# Substitutions in a minibinder against a NAC domain

The target was a NAC domain-containing protein from Pentapetalae.

Target sequence: MAKLPPGFRFHPTDVELIMYYLKRKIMGKKILFEAISELNIYKFSPSDLPDKCCYKSKDLEWYFFCPSERKYASGFRMNRTTETGFWKITGRDRRVLYDEKFVGSVKTLVFHQGKAPRGLRTDWVIHEYRFEDKDMAVAGFSLVPF

Starting binder: QNYNAVKLSPSSSSGDDSEEERERKARERRPFNRKSFKQMLELGTDEDDIEEFVEVFGNDPEIREELRRYR

Modelled complex:
Amino acid sequence: MAKLPPGFRFHPTDVELIMYYLKRKIMGKKILFEAISELNIYKFSPSDLPDKCCYKSKDLEWYFFCPSERKYASGFRMNRTTETGFWKITGRDRRVLYDEKFVGSVKTLVFHQGKAPRGLRTDWVIHEYRFEDKDMAVAGFSLVPF
Amino acid sequence: QNYNAVKLSPSSSSGDDSEEERERKARERRPFNRKSFKQMLELGTDEDDIEEFVEVFGNDPEIREELRRYR
């Protein structure tokens, strides 16, 4: 478990989370310190997740690297169902820009207890950050026409 | 292996219930958290890790100022 000195809080910005932490994790590079745990969070009830995070936050924010399946490049559907409920996307995806360039996106999801689509909304929220990696792209996905 | 990053939080972090919460969300939308970066430098982080962080953010004036003070 990584410990931080008094007064330090792990609060990455959207850009820091995507462009430094997530990008380096995808590339297999070393990260500055261990504040983000690798875990498939969709296998657990959200109330169990704080205890599985290597960084014990006093700000009630916990960070994870969650494996995703690249071979389904569509992003058409991800299974975000747990044994006790399901995560429901709320609102529109938010684009993250750095230096006026699109670097990634953020989904906001709220946990509902019970079976979809009739769950009881809980107070658990995640923001799911995705890095825009051109290696996942097939030719022609860019804004430039053929 | 591909990954998404996930931030988990309870309750009102998705709502804007207070002045303090509004300011916290604004700080999250900034490109850098200068206070966190300064504290990481003060922890004696490996110099190679610091240089790789600077590779991504080294043109940001706030980051360059903190790095100058560290070195």
């Amino acid at each position: 478990m990584a410990k931080l000195p008094p007064g330090f809080r792990f609060h990455p910005t959207d850009v820091e989370l995507i462009m430094y932490y997530l990008k380096r994790k995808i590339m297999g590079k070393k990260i500055l310190f261990e504040a983000i745990s690798e875990l498939n969070i969709y296998k657990f009830s959200p109330s169990d997740l704080p205890d599985k995070c290597c960084y014990k936050s006093k700000d009630l924010e916990w960070y994870f690297f969650c494996p995703s399946e690249r071979k389904y490049a569509s992003g058409f559907r991800m299974n975000r169902t747990t044994e006790t409920g399901f995560w429901k996307i709320t609102g529109r995806d938010r684009r993250v820009l750095y230096d006026e360039k699109f670097v990634g996106s953020v989904k906001t999801l709220v946990f509902h207890q019970g079976k979809a689509p009739r769950g009881l909304r809980t107070d658990w929220v995640i923001h799911e950050y995705r890095f825009e990696d051109k290696d996942m792209a097939v030719a022609g996905f860019s804004l430039v026409p053929f | 292996q591909n990954y998404n990053a996930v931030k988990l939080s309870p309750s009102s972090s998705s709502g804007d219930d207070s002045e303090e919460e509004r300011e916290r969300k604004a700080r999250e939308r900034r490109p850098f958290n200068r206070k966190s970066f300064k504290q990481m430098l003060e922890l004696g982080t490996d110099e190679d890790d610091i240089e790789e962080f600077v590779e991504v953010f080294g043109n940001d004036p706030e980051i360059r100022e903190e790095l100058r003070r560290y070195r």

All structures and effects on binding were predicted by computer, and none was measured.

## p.Gln1Met/p.Asn59Lys

With p.Gln1Met/p.Asn59Lys, predicted binding stayed about level with the starting binder, which remained the baseline. Binder residue 1 only grazed the target in either form. Lys59 gave a previously unengaged binder loop a salt bridge to target Asp99, while binder Glu28 lost its backbone hydrogen bond to target Asp14.

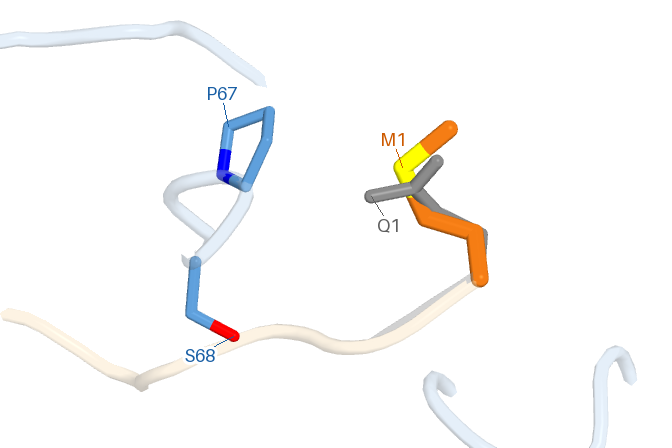
p.Gln1Met near target Pro67 and Ser68, with the old side chain gray, the new one orange and target residues blue. In every panel, a dashed line is a polar contact in that particular model; the text follows the consensus of the predictions, so the two can differ.

## p.Lys7Trp/p.Phe53Trp

The p.Lys7Trp/p.Phe53Trp design was predicted to bind much like the baseline and was dropped. On the binder's strand, Trp7 kept the contacts with target Tyr63 and His127 and added Glu61 and Tyr129. In the binder's second helix, Trp53 reached target Glu16 as well as Tyr20. Packing lost by binder Val6 and Leu8 may have offset these gains.

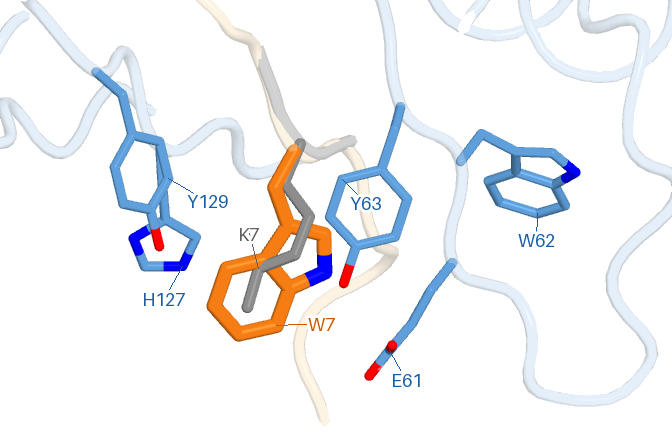
p.Lys7Trp beside target Glu61, Tyr63, His127 and Tyr129.

## p.Ser12Pro

Computed binding hardly moved with p.Ser12Pro, so the baseline stood. Neither serine nor proline made a lasting target contact from this binder loop.

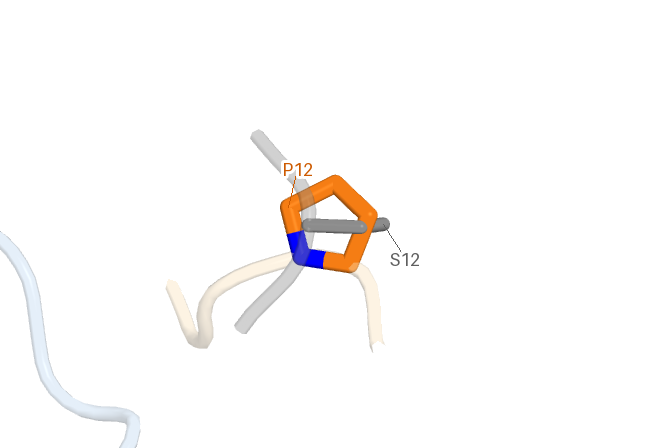
p.Ser12Pro, with no target residue near enough to show.

## p.Pro10Ile/p.Glu28Arg

Predicted affinity rose with p.Pro10Ile/p.Glu28Arg, which became the baseline. In the loop after the binder's strand, Pro10 had rested on target Leu60 and Trp62, whereas Ile10 lay against Trp62, Asp123 and Trp124. In the binder's first helix, Arg28 had no stable partner, giving up the backbone bond to target Asp14 but removing a negative charge near target Glu61. Either the new packing or reduced repulsion could have helped.

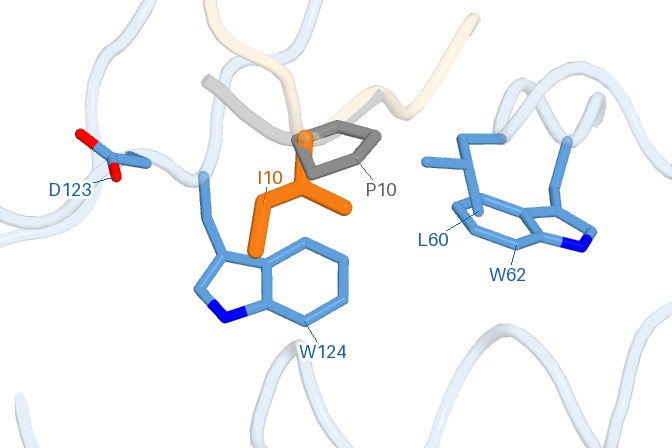
p.Pro10Ile among target Leu60, Trp62, Asp123 and Trp124.

## p.Ala5Leu/p.Leu8Asn

The p.Ala5Leu/p.Leu8Asn design was predicted to bind worse and was discarded. On the binder's strand, Ala5 had touched target Leu17 and Leu22, and Leu8 had occupied a hydrophobic pocket including target Leu49, Trp62, Phe64, Trp124 and Ile126. The variant could not be placed reliably. A small polar amide plausibly suited that pocket poorly, although neither substitution was tested alone.

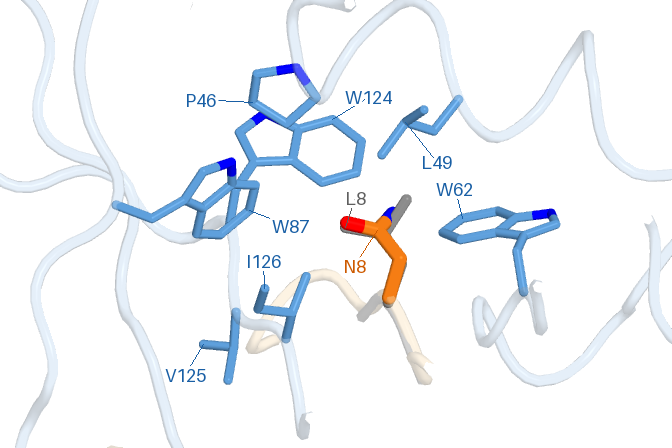
p.Leu8Asn with target Leu49, Trp62, Trp124 and Ile126.

## p.Ala5Lys

With p.Ala5Lys, computed binding went down sharply, and alanine was retained. The binder's placement was too uncertain to assign new contacts. The likely cost was burying a charge against target Leu17 and Leu22, where the binder's backbone also paired with target Tyr129.

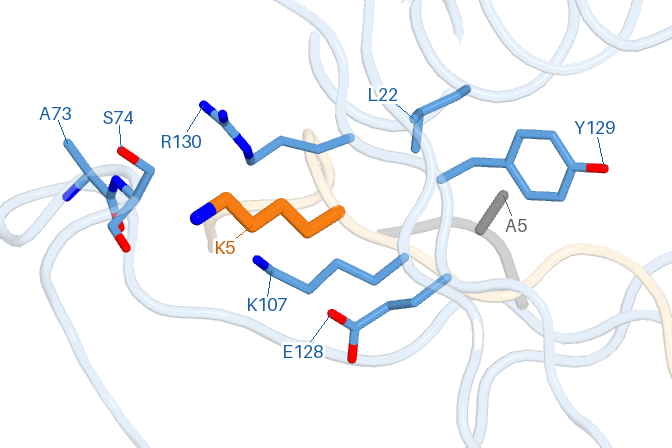
p.Ala5Lys overlaid on the baseline's pose, near target Leu22, Glu128 and Tyr129.

## p.Ile10Ala/p.Ser36Gln

Predicted binding was far stronger with p.Ile10Ala/p.Ser36Gln, and both substitutions were carried forward. Binder Ala10 still touched target Trp62 and Trp124 and formed a backbone hydrogen bond with Leu60. In the binder's first helix, Ser36 had lain against target Pro5 and Phe8, whereas the longer Gln36 hydrogen-bonded to target Tyr21 and met Phe33. Binder Lys25 also gained a salt bridge to target Glu61, while binder Met40 left target Leu32 and Phe33. The helix may have settled differently, but the credit could not be divided between the substitutions.

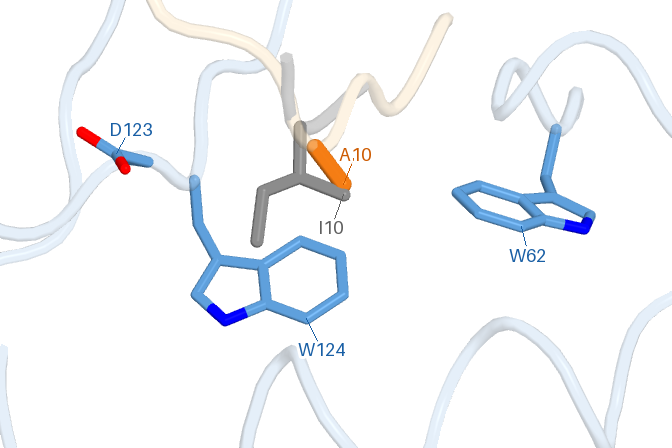
p.Ile10Ala beside target Trp62, Asp123 and Trp124.

## p.Pro31Lys

The p.Pro31Lys design was predicted to bind more tightly and became the baseline. Both residues leaned on target Phe8, and nearby binder Arg29 exchanged its salt bridge with target Glu16 for packing, so the contacts offered no clear explanation. Proline lacks a backbone hydrogen-bond donor, and replacing it may have steadied the binder's first helix.

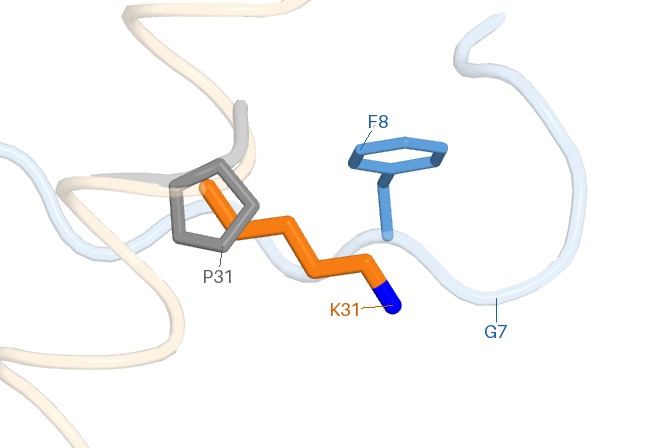
p.Pro31Lys next to target Gly7 and Phe8.

## p.Leu8Val/p.Val56Met

Predicted affinity was little changed by p.Leu8Val/p.Val56Met, which was not kept. The shorter binder Val8 lost packing with target Pro50 and Trp62 but held Leu49, Phe64, Trp124 and Ile126, apparently enough of the pocket. In the binder's second helix, Met56 traded target Tyr20 for Val15 and Tyr98.

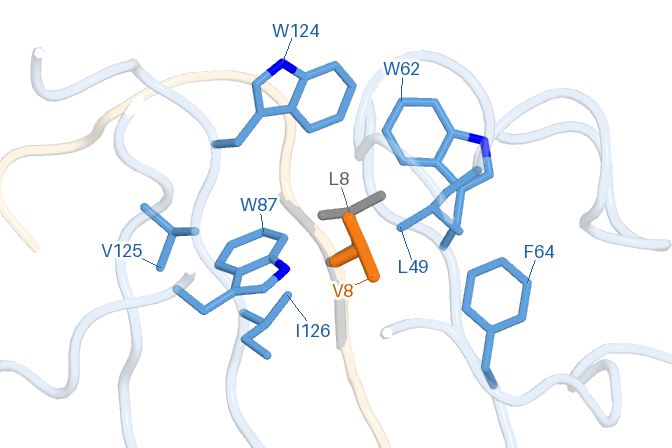
p.Leu8Val among target Leu49, Trp62, Phe64, Trp124 and Ile126.

## p.Ala10Asp/p.Glu52Gln

Computed binding held roughly steady with p.Ala10Asp/p.Glu52Gln, leaving the baseline in place. Binder Ala10 by now only brushed the target, while Asp10 contacted target Trp124 but sat near the like-charged Asp123. In the binder's second helix, Gln52 replaced salt bridges to target Arg24 and Lys29 with a hydrogen bond to Arg24, suggesting that those bridges were dispensable.

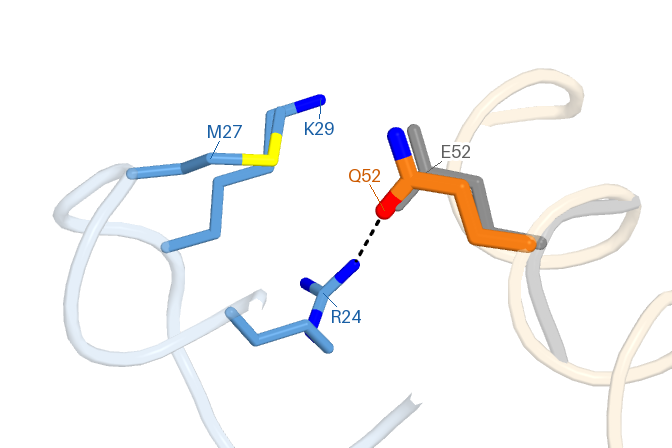
p.Glu52Gln near target Arg24, Met27 and Lys29.

## p.Phe32Leu

The p.Phe32Leu design was predicted to bind about equally well and was set aside. From the binder's first helix, leucine covered the same target residues, Leu4, Phe8, Phe10 and Phe33, so this hydrophobic patch seemed not to require an aromatic partner. Binder Gln36 lost its bond to target Tyr21 without evident cost.

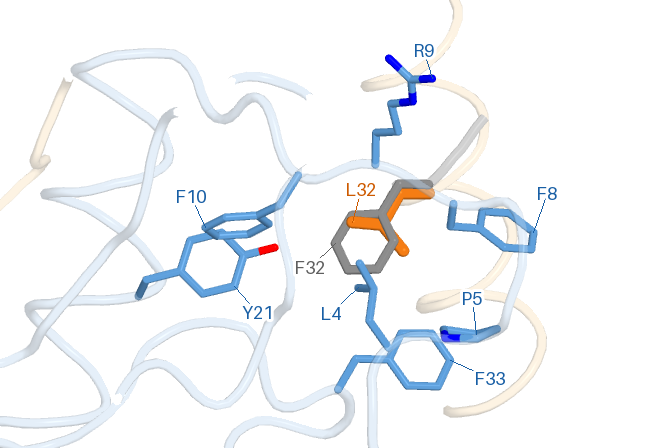
p.Phe32Leu against target Leu4, Phe8, Phe10 and Phe33.

## p.Ala5Ile

With p.Ala5Ile, predicted binding was essentially unchanged, and Ala5 stayed. Binder Ile5 kept the backbone pairing and extended its packing from target Leu17 and Leu22 to Tyr21, Phe65 and Tyr129. The site evidently had room for a larger nonpolar group, pointing to charge more than bulk as lysine's problem.

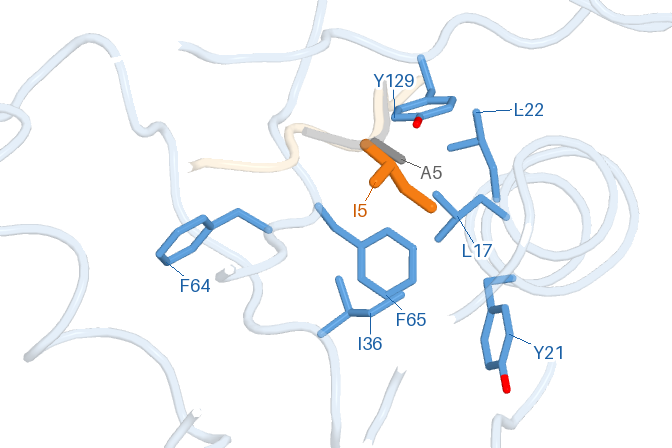
p.Ala5Ile among target Leu17, Tyr21, Leu22, Phe65 and Tyr129.

## p.Ser11Val

Predicted affinity barely shifted with p.Ser11Val, which was not adopted. In the binder's loop, Ser11 had formed a backbone hydrogen bond with target Asp123, whereas valine merely skimmed target Leu60, Asp123 and Val125. That bond appeared to contribute little.

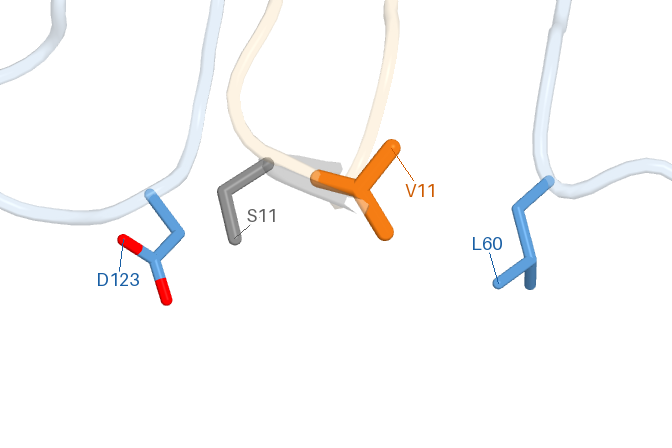
p.Ser11Val near target Leu60 and Asp123.

## p.Ser12Gly/p.Lys35Ser

The p.Ser12Gly/p.Lys35Ser design roughly matched the baseline in computed binding and did not replace it. Binder Gly12 took over Ser11's backbone bond to target Asp123. In the binder's first helix, Ser35 kept target Phe8 but no longer reached Pro5 or Phe33.

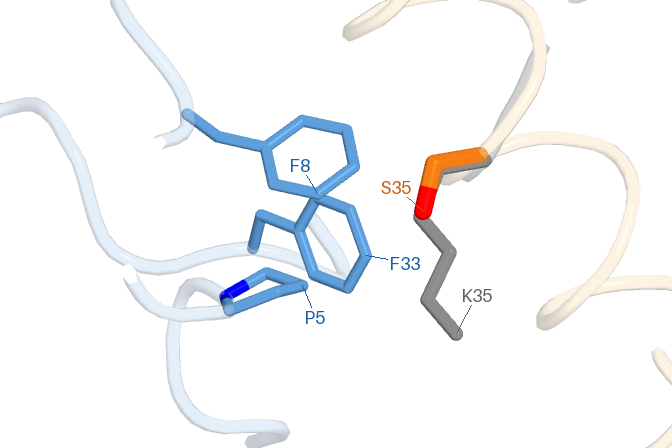
p.Lys35Ser beside target Pro5, Phe8 and Phe33.

## p.Lys35Glu

Reversing a charge with p.Lys35Glu left predicted binding about the same, and lysine stayed. Binder Glu35 lost target Pro5 but still lay against Phe8 and Phe33. These nonpolar neighbours probably had little preference for either charge.

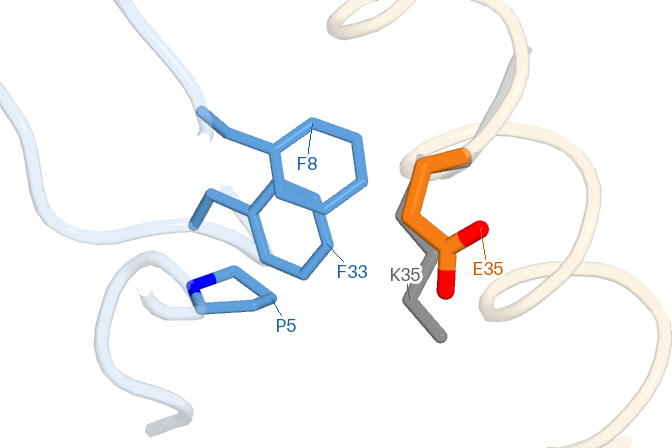
p.Lys35Glu with target Pro5, Phe8 and Phe33.

## p.Ser11Asn

The p.Ser11Asn design was predicted to bind about as tightly as the baseline and was dropped. Like valine, binder Asn11 lost the backbone bond to target Asp123 and made only glancing contact, despite being polar.

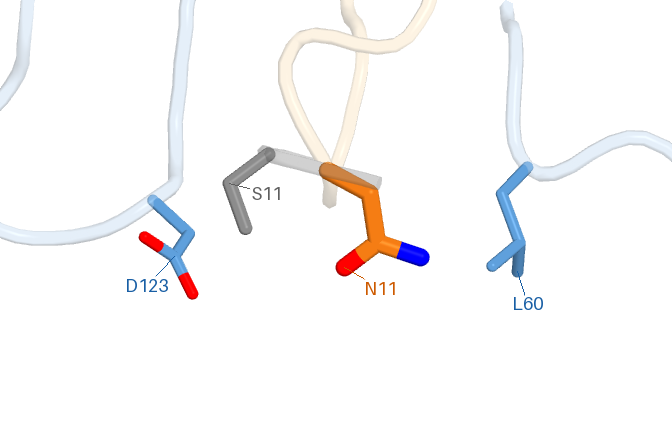
p.Ser11Asn next to target Leu60 and Asp123.

## p.Asn2Ala

Computed binding remained similar with p.Asn2Ala, so the baseline was retained. Binder Ala2 gave up the side-chain hydrogen bond to target Ser68 but preserved the backbone one, which may have sufficed just ahead of the strand.

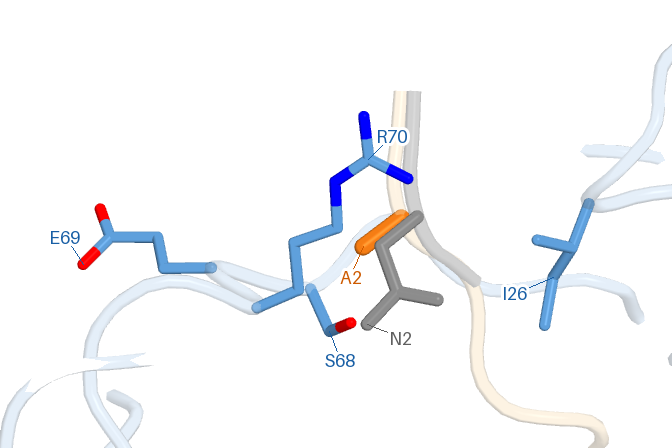
p.Asn2Ala near target Ile26, Ser68 and Arg70.

## p.Leu8His/p.Ser9Ile

With p.Leu8His/p.Ser9Ile, predicted affinity stayed about level, and neither substitution was kept. Binder His8 still contacted target Leu49, Trp62, Trp124 and Ile126 and added a hydrogen bond to the backbone of Pro46. Ring packing and a satisfied polar group may explain why the pocket accepted it. Binder Ile9 preserved serine's backbone pairing with target Val125.

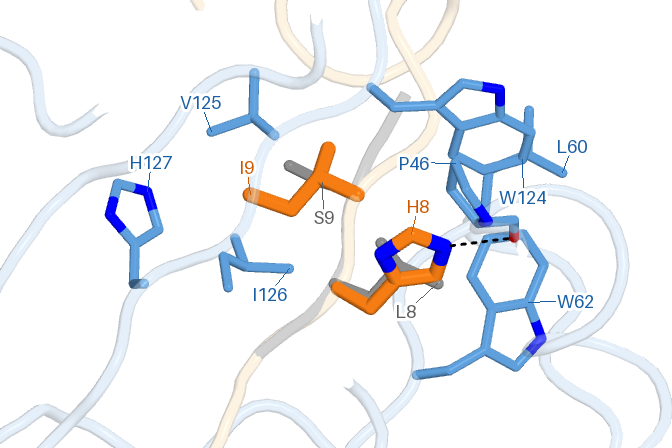
p.Leu8His/p.Ser9Ile among target Pro46, Trp62, Trp124, Val125 and Ile126.

## Final design and the target's preferences

The best design carried p.Pro10Ala/p.Glu28Arg/p.Pro31Lys/p.Ser36Gln and was predicted to bind far better than the start, with a confidently modelled interface.

Final binder: QNYNAVKLSASSSSGDDSEEERERKARRRRKFNRKQFKQMLELGTDEDDIEEFVEVFGNDPEIREELRRYR

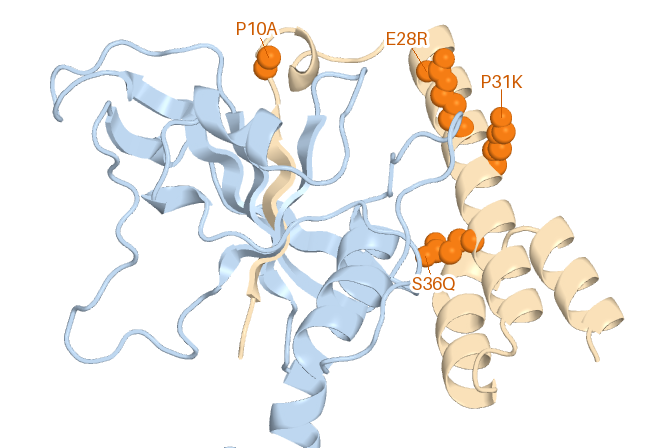
The final complex, with the target pale blue, the binder pale orange and side chains differing from the start as orange spheres.

The predictions favored a binder strand whose backbone paired with target Trp62, Phe64 and Cys66 on one side and Val125, His127 and Tyr129 on the other. Binder Tyr3 and Val6 supplied packing but were never varied. Binder position 5 suited nonpolar alanine or isoleucine, and position 8 accepted pocket-filling leucine, valine or histidine. The choices to avoid were lysine at 5 and the combination of Leu5 with Asn8.

In the binder's first helix, the predictions favored lysine over proline at 31, and either phenylalanine or leucine at 32 covered the patch around target Phe8 and Phe33. Binder Arg28 and Gln36 each accompanied a predicted gain, but only alongside a change at position 10, which ended as a small alanine. The second helix set hydrophobic Phe53, Val56 and Phe57 against target Tyr20, and acidic Asp49 and Glu52 against target Arg24. Binder positions 2, 11, 12 and 35 were tolerant, and extra contacts alone did not reliably strengthen predicted binding.